# Editing a minibinder against an M67 family metallopeptidase

The binder covers a surface made of a target helix bearing leucines, a histidine and arginines, a short neighbouring helix, and nearby loops that present a tyrosine and a proline. The target is an M67 family metallopeptidase, or possibly one domain of it, from an Alphaproteobacteria bacterium. All structures and binding effects described here are computed, not measured.

Target sequence: MTVSAVSLAAADLAALARAAEETFPDEACAILEGTVTGTVVQVERVHLAPNVAADRRLAFEVDPRVLLRLHRELRGTPRDIVGVWHSHPDGNATPSATDFARTYDPSLAWIITGVTGAGATASRAFRVDSVAFAEVALTERRS

Starting binder, 65 residues: MSLEELKELVKELISLVIERRGNPFLYRFKEFIDEIDEEDEEFVKEFLSKMARKLEKVLEEEEKR

Predicted complex (target, then binder):
Amino acid sequence: MTVSAVSLAAADLAALARAAEETFPDEACAILEGTVTGTVVQVERVHLAPNVAADRRLAFEVDPRVLLRLHRELRGTPRDIVGVWHSHPDGNATPSATDFARTYDPSLAWIITGVTGAGATASRAFRVDSVAFAEVALTERRS
Amino acid sequence: MSLEELKELVKELISLVIERRGNPFLYRFKEFIDEIDEEDEEFVKEFLSKMARKLEKVLEEEEKR
Repeated sequence: MTVSAVSLAAADLAALARAAEETFPDEACAILEGTVTGTVVQVERVHLAPNVAADRRLAFEVDPRVLLRLHRELRGTPRDIVGVWHSHPDGNATPSATDFARTYDPSLAWIITGVTGAGATASRAFRVDSVAFAEVALTERRS
Repeated sequence: MSLEELKELVKELISLVIERRGNPFLYRFKEFIDEIDEEDEEFVKEFLSKMARKLEKVLEEEEKR
């Protein structure tokens, strides 16, 4: 199935923007929990995670203990880990070659938020295909 | 497959992904495999089996490039 859009609550997107701002100039990261409906990834919960990378200004690495915990919590439920989010402290919400090299699960959607000393800028969503990231729609739900 | 054999398989798959992509980022994940402290062996096997399938998919995609 080819993802066409990622959907999340406006409040969750705002929380991610705040996390990016609070973590600047380091990259922030999160795991996205939800479901897939047709071609739309429905993000239902956001799990902020410590960035355990050696150089957090240039890279992110989610603590794998968060992944193990979530796999246990979601076991037997219709929800799954559906994506990953991280911030770019250069303000550019464009995925890098380094980001592509970090993909270990090609089924995950990616959301990237640009952030600078002046605050969060744009958020953009992507799917992984065999050779690159491909941008998809990012939609906000008002609930 | 025993739990220890599955751990070794996942670590091998991680090493192959690192080698193919030139990214040492997954080394911490590799170290984590040996640090898993869960007594529920079936849960750990389930988690590791899922990870192995995901890593195998990455390697399949690399072969297409």

Each step edits the binder and compares the result with the baseline, the best design so far.

## Step 1: R21K, F29L

Problem: Binder R21 hydrogen-bonds to target F100, A101 and T103, while binder F29 rests on target P64 and L67. What do R21K and F29L do?

Solution: The pair is predicted to be neutral, so the baseline stays. K21 keeps the bonds to F100 and T103, and L29 only grazes the target. Lysine probably covers much of arginine's role, and the F29 ring seems dispensable.

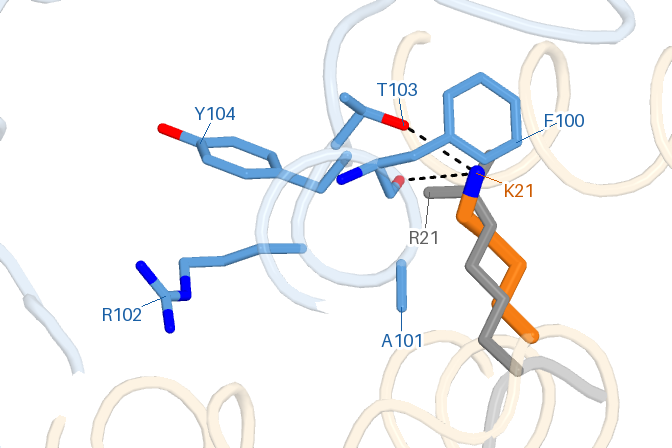
R21K beside target F100, A101 and T103, with the old side chain gray, the new one orange and target residues blue. The close-ups each come from a single predicted structure, whose polar contacts are dashed; the description keeps to bonds found in a majority of the models.

## Step 2: F25Y, F32Q, F47Y, R65Y

Problem: Binder F25 lies against target E61 and R102, F32 against P64, R65 and L68, and F47 against L68 and H71. The binder's own R65 skims target S130 and V131. How does this set of edits fare?

Solution: The modelled interaction gets weaker, and the baseline stands. Y25 leaves target E61, Y47 keeps its partners, and Y65 settles on S130 and V131. Q32 retains only P64, and binder E35 loses its salt bridge to target R65. Poorer nonpolar cover of the target helix may contribute, but no edit is isolated.

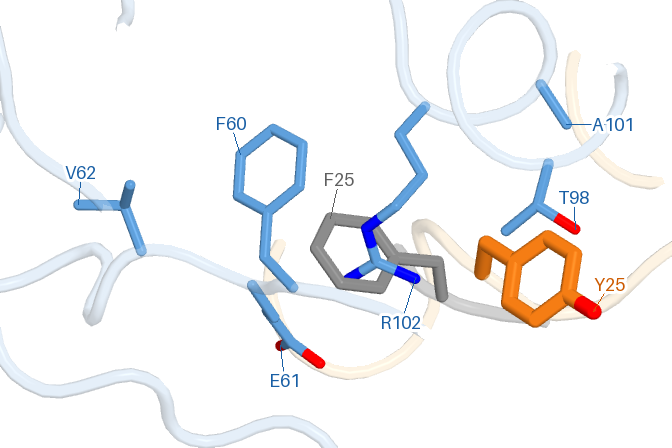
F25Y near target E61, A101 and R102.

## Step 3: F29W, M51F

Problem: Binder F29 touches target P64 and L67, and binder M51 touches target Y104. What happens with larger side chains at both sites?

Solution: This is predicted to be strongly deleterious and is discarded. The binder can no longer be placed reliably, so contacts offer no explanation. Crowding by tryptophan is one possibility, though the edits come together.

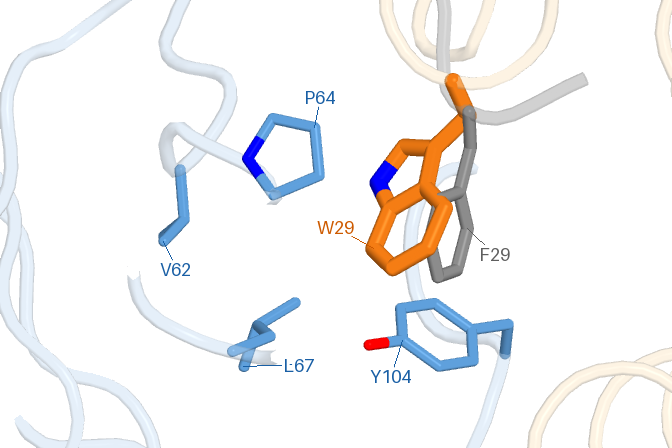
F29W near target P64, L67 and Y104.

## Step 4: F25M, D40N, E46A, R65Y

Problem: Binder D40 and E46 form salt bridges with target R75. Binder F25 meets target E61 and R102, and binder R65 brushes S130. What follows from replacing all four?

Solution: The modelled interaction gets much weaker, leaving the baseline unchanged. M25 keeps its partners and Y65 hydrogen-bonds to target S130, but neither N40 nor A46 pairs with R75. Losing this charge complementarity is a plausible cause, inseparable here from the other edits.

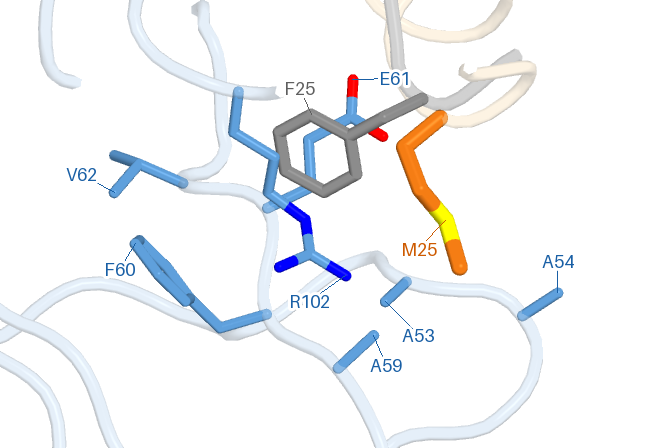
F25M near target A53, E61 and R102.

## Step 5: K54G, E61I

Problem: Binder K54 makes a salt bridge with target D105, and binder E61 sits against target S130. How do glycine and isoleucine compare?

Solution: Together they are predicted to be beneficial, and both enter the baseline. G54 gives up the bridge, while I61 reaches target P106, S130 and V131. A branched hydrocarbon probably suits the proline and valine better than a carboxylate does, although either edit could drive the gain.

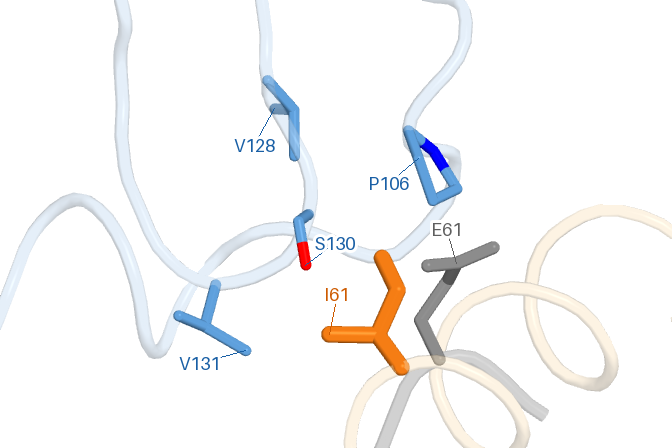
E61I beside target P106, S130 and V131.

## Step 6: E39D, M51F

Problem: In this baseline, neither E39 nor M51 of the binder touches the target consistently. Do these edits matter?

Solution: They are predicted to be harmless but bring no gain, so neither is kept. D39 stays out of contact. F51 reaches target Y104, while binder R28 slips off target E61. The phenylalanine appears to fit, which casts more suspicion on F29W in step 3.

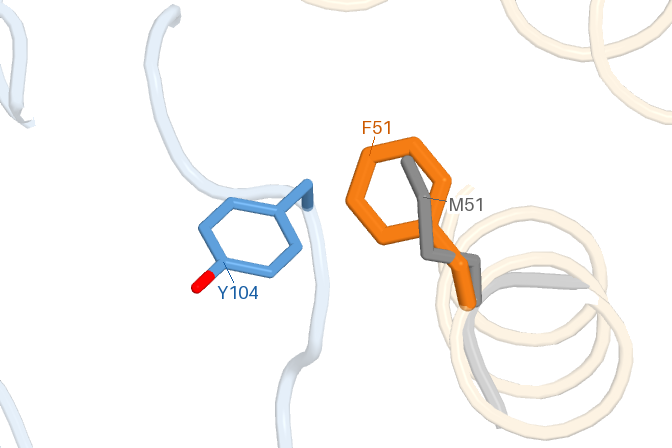
M51F beside target Y104.

## Step 7: F29L, F43L, M51F, E56R

Problem: Binder F29 contacts target P64 and L67, and binder F43 spans target L68, H71, R72 and R75. Binder M51 and E56 have no lasting partners. What is the combined effect?

Solution: The modelled interaction gets stronger, and all four edits are carried forward. L43 keeps H71, R72 and R75 and has a backbone hydrogen bond with H71. F51 meets Y104, L29 grazes P64, and R56 stays clear. Binder N23 and P24 now engage target R102, and binder F25 reaches P64. The smaller leucines may let the binder reseat, but credit belongs to the set.

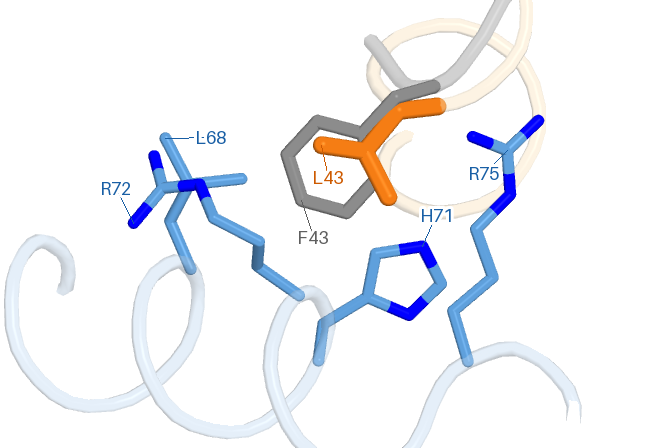
F43L among target L68, H71, R72 and R75.

## Step 8: F47N

Problem: Binder F47 covers target L67, L68 and H71, with a backbone hydrogen bond to H71. How does asparagine do here?

Solution: F47N is predicted to be very harmful and is dropped. N47 touches only L68, and binder L43 loses its bond with H71. Neighbours pick up contacts with the target leucines, but a small amide probably cannot replace a broad nonpolar ring.

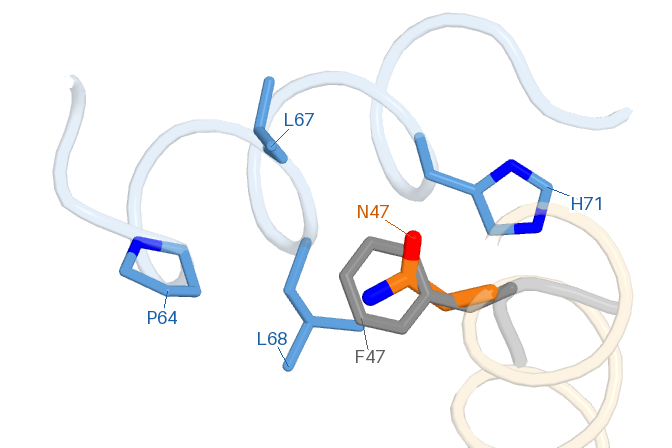
F47N facing target L67, L68 and H71.

## Step 9: F47R

Problem: Binder F47 again starts against target L67, L68 and H71. What about the longer arginine?

Solution: Here the modelled interaction gets far weaker, so F47 stays. R47 reaches L68 and H71 but misses L67, and binder F25 comes away from target P64 and L67. With step 8, this suggests that the patch needs nonpolar bulk, which length alone does not supply.

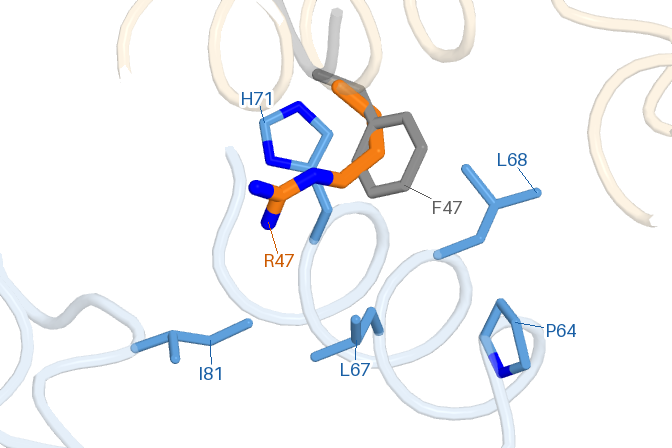
F47R facing target L67, L68 and H71.

## Step 10: G22E

Problem: Binder G22, in a loop, makes only glancing contact with target A101 and R102. What does glutamate change?

Solution: G22E is predicted to be helpful and joins the baseline. E22 itself still hardly meets the target, so direct contacts do not explain the gain. Elsewhere, binder F25 adds target E61 and V62, and binder R28 adds D63. A less flexible loop may position the following helix better.

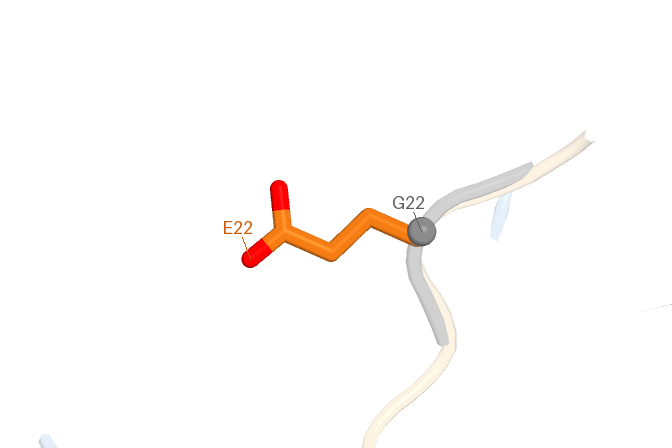
G22E, with no target residue close enough to be drawn.

## Step 11: R28W, F32I

Problem: Binder R28 hydrogen-bonds to the backbone of target V52 and forms a salt bridge with target E61. Binder F32 lies across target P64, R65 and L68. How do tryptophan and isoleucine fare?

Solution: The pair is predicted to be highly deleterious and is set aside. W28 still touches V52, D63 and P64 but makes neither polar link, and I32 falls short of L68. Either loss could account for the result.

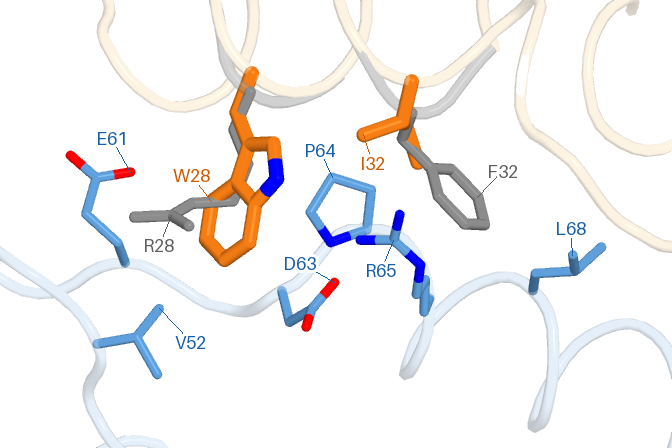
R28W and F32I near target V52, E61, P64 and L68.

## Step 12: R28I, L43W

Problem: Binder R28 links to target V52 and E61, while binder L43 sits among target H71, R72 and R75. What do these replacements bring?

Solution: A much weaker modelled interaction results, and the baseline holds. I28 loses the hydrogen bond and salt bridge. W43 adds target L68, but binder K50 loses its hydrogen bond to H71. The polar links of R28 vanish in both this step and the previous one, which hints at their value without isolating it.

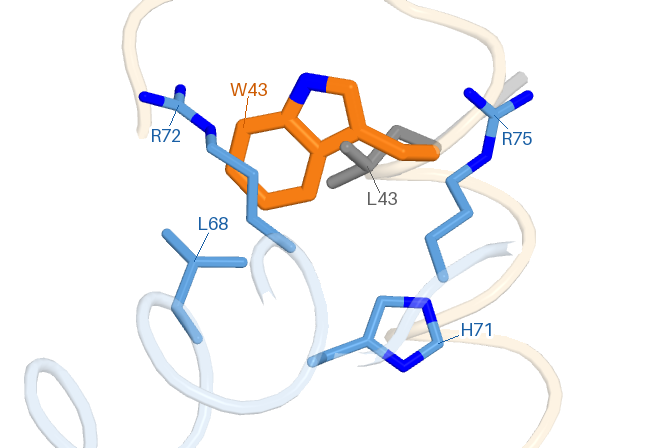
L43W among target L68, H71, R72 and R75.

## Step 13: F25Y, E38K

Problem: Binder F25 nestles among target E61, V62, P64, L67 and Y104. Binder E38 pairs with target R72. What comes of adding a hydroxyl and reversing a charge?

Solution: The edits are predicted to be harmful and are not kept. Y25 hydrogen-bonds to the V62 backbone but leaves P64 and L67, and K38 finds no regular partner. Reduced nonpolar contact and a positive charge near R72 could both contribute.

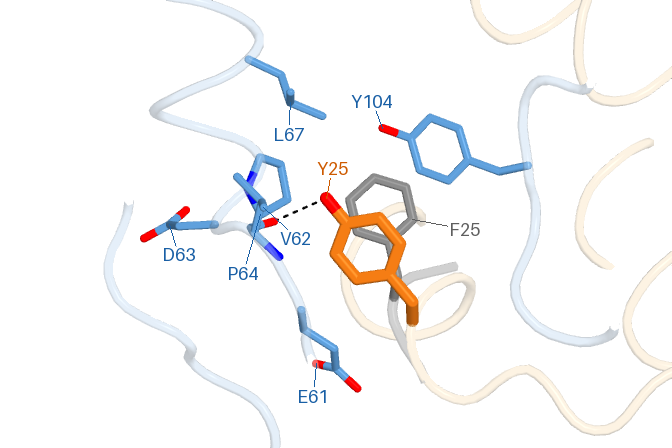
F25Y among target V62, P64, L67 and Y104.

## Step 14: N23Q, F47E

Problem: Binder N23 hydrogen-bonds to the backbone of target R102, and binder F47 covers target L67, L68 and H71. How do glutamine and glutamate perform?

Solution: The prediction is strongly deleterious, so the baseline remains. No dependable binding arrangement emerges. A carboxylate against the leucines is the likelier cause, given steps 8 and 9, though N23Q may add to it.

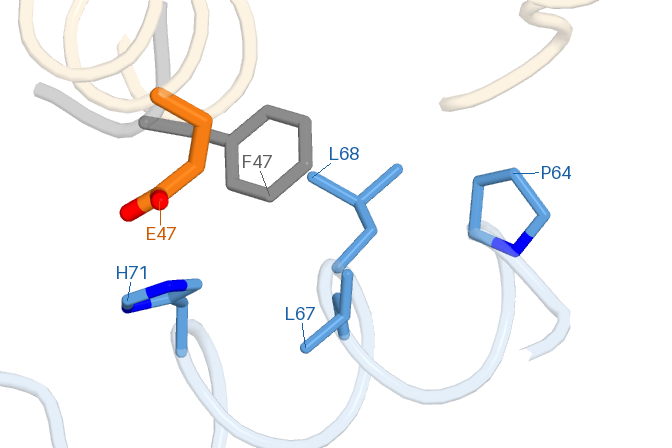
F47E facing target L67, L68 and H71.

## Step 15: L55K

Problem: Binder L55 leans on target Y104. What is the effect of lysine here?

Solution: This single edit is predicted to be very harmful, and L55 is retained. The binder's position becomes uncertain, leaving no contacts to interpret. Lysine may bury a charge against the tyrosine ring or disturb the binder's own core.

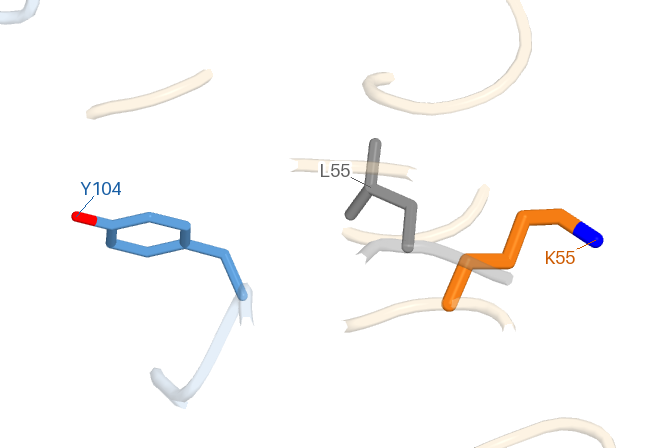
L55K beside target Y104, with the variant laid onto the baseline's pose.

## Step 16: N23V, E31K

Problem: Binder N23 touches target R102 and bonds to its backbone, while binder E31 has no stable target contact. What do valine and lysine do?

Solution: The outcome is predicted to be neutral, and the baseline carries on. V23 touches R102 without the hydrogen bond, K31 remains free, and binder L26 gains target Y104. The bond appears to be expendable.

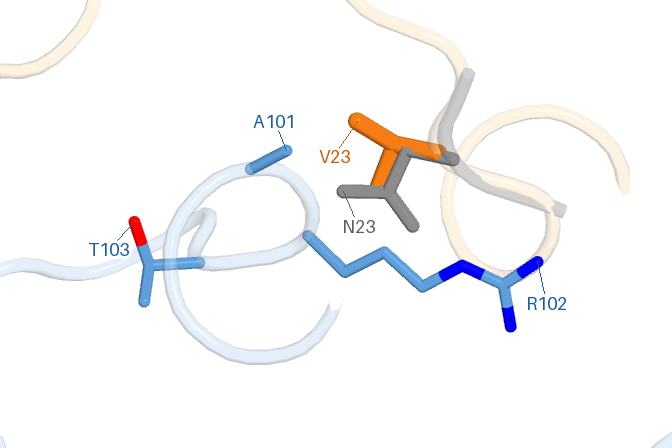
N23V near target A101, R102 and T103.

## Step 17: N23V, F32Y, G54A, K57E

Problem: Binder N23 meets target R102, and binder F32 meets P64, R65 and L68. Binder G54 skims target Y104, D105 and P106, while binder K57 rests on P106. How does this combination fare?

Solution: It is predicted to be severely deleterious and is rejected. The complex cannot be modelled with confidence, so the cause is unresolved. Since N23V is tolerated in step 16, the other edits are more suspect: a hydroxyl near L68, a methyl near the target loop, or an acid near D105.

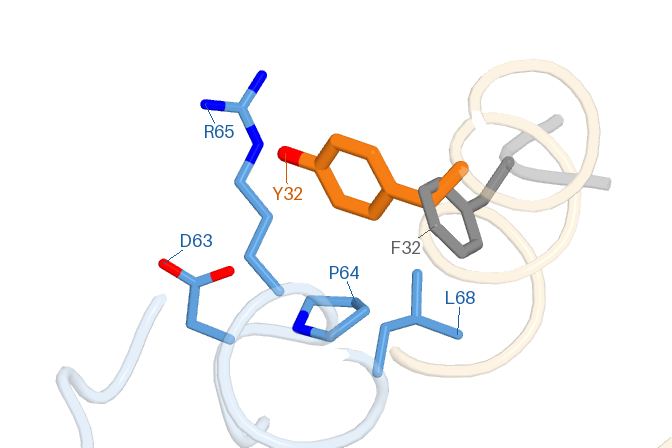
F32Y near target P64, R65 and L68.

## Step 18: E22A, N23M, P24V, F51H

Problem: Binder E22 brushes target A101 and R102, binder N23 and P24 contact R102, and binder F51 contacts target Y104. What happens when all four change?

Solution: These edits are predicted to be very harmful, and none is adopted. With no trustworthy placement, contacts cannot explain why. The edits may reshape the start of the binder's second helix, and histidine may suit Y104 less than methionine or phenylalanine does.

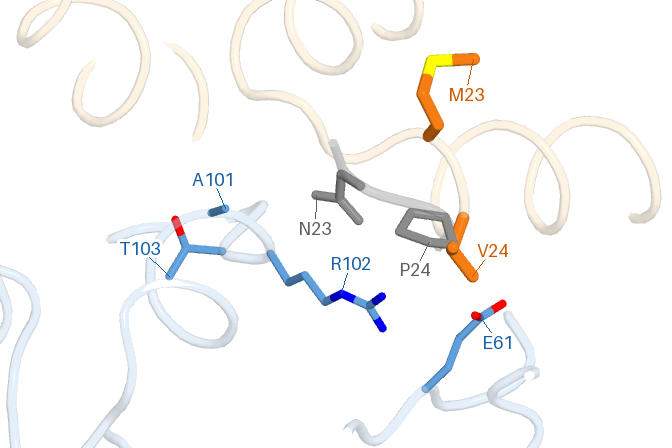
P24V and N23M near target A101, R102 and T103, with the variant laid onto the baseline's pose.

## What this target wants from a binder

The best design is the baseline from step 10, carrying G22E, F29L, F43L, M51F, K54G, E56R and E61I. Its interface is confidently modelled, and its predicted binding is far better than that of the starting binder.

Final binder: MSLEELKELVKELISLVIERRENPFLYRLKEFIDEIDEEDEELVKEFLSKFARGLRKVLEIEEKR

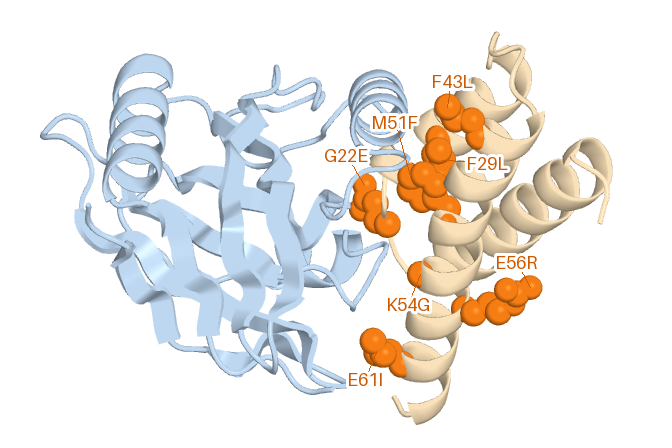
The whole final complex, with the target pale blue, the binder pale orange and side chains that differ from the start as orange spheres.

The predictions favor a nonpolar centre. Single edits give the clearest support to binder F47, over target L67, L68 and H71, and binder L55, against target Y104. Binder F25 and F32 extend the cover around target P64, while binder F51, V58 and I61 line target Y104 and P106. Leucine is sufficient at binder positions 29 and 43.

Around this centre they favor matched polar groups, although the evidence comes from combined edits. Binder R28 pairs with target V52 and E61, and binder E35, E38, D40 and E46 face target R65, R72 and R75. Binder R21 bonds to target F100 and T103, where lysine also seems tolerated. At binder position 22, glutamate is preferred to glycine, probably for an indirect reason.

Above all, the predictions argue against polar or charged replacements for binder F47 and against lysine at position 55. More tentatively, they discourage tryptophan at position 29, nonpolar residues at 28, replacing F25 or F32, and removing the acids that face the target's arginines.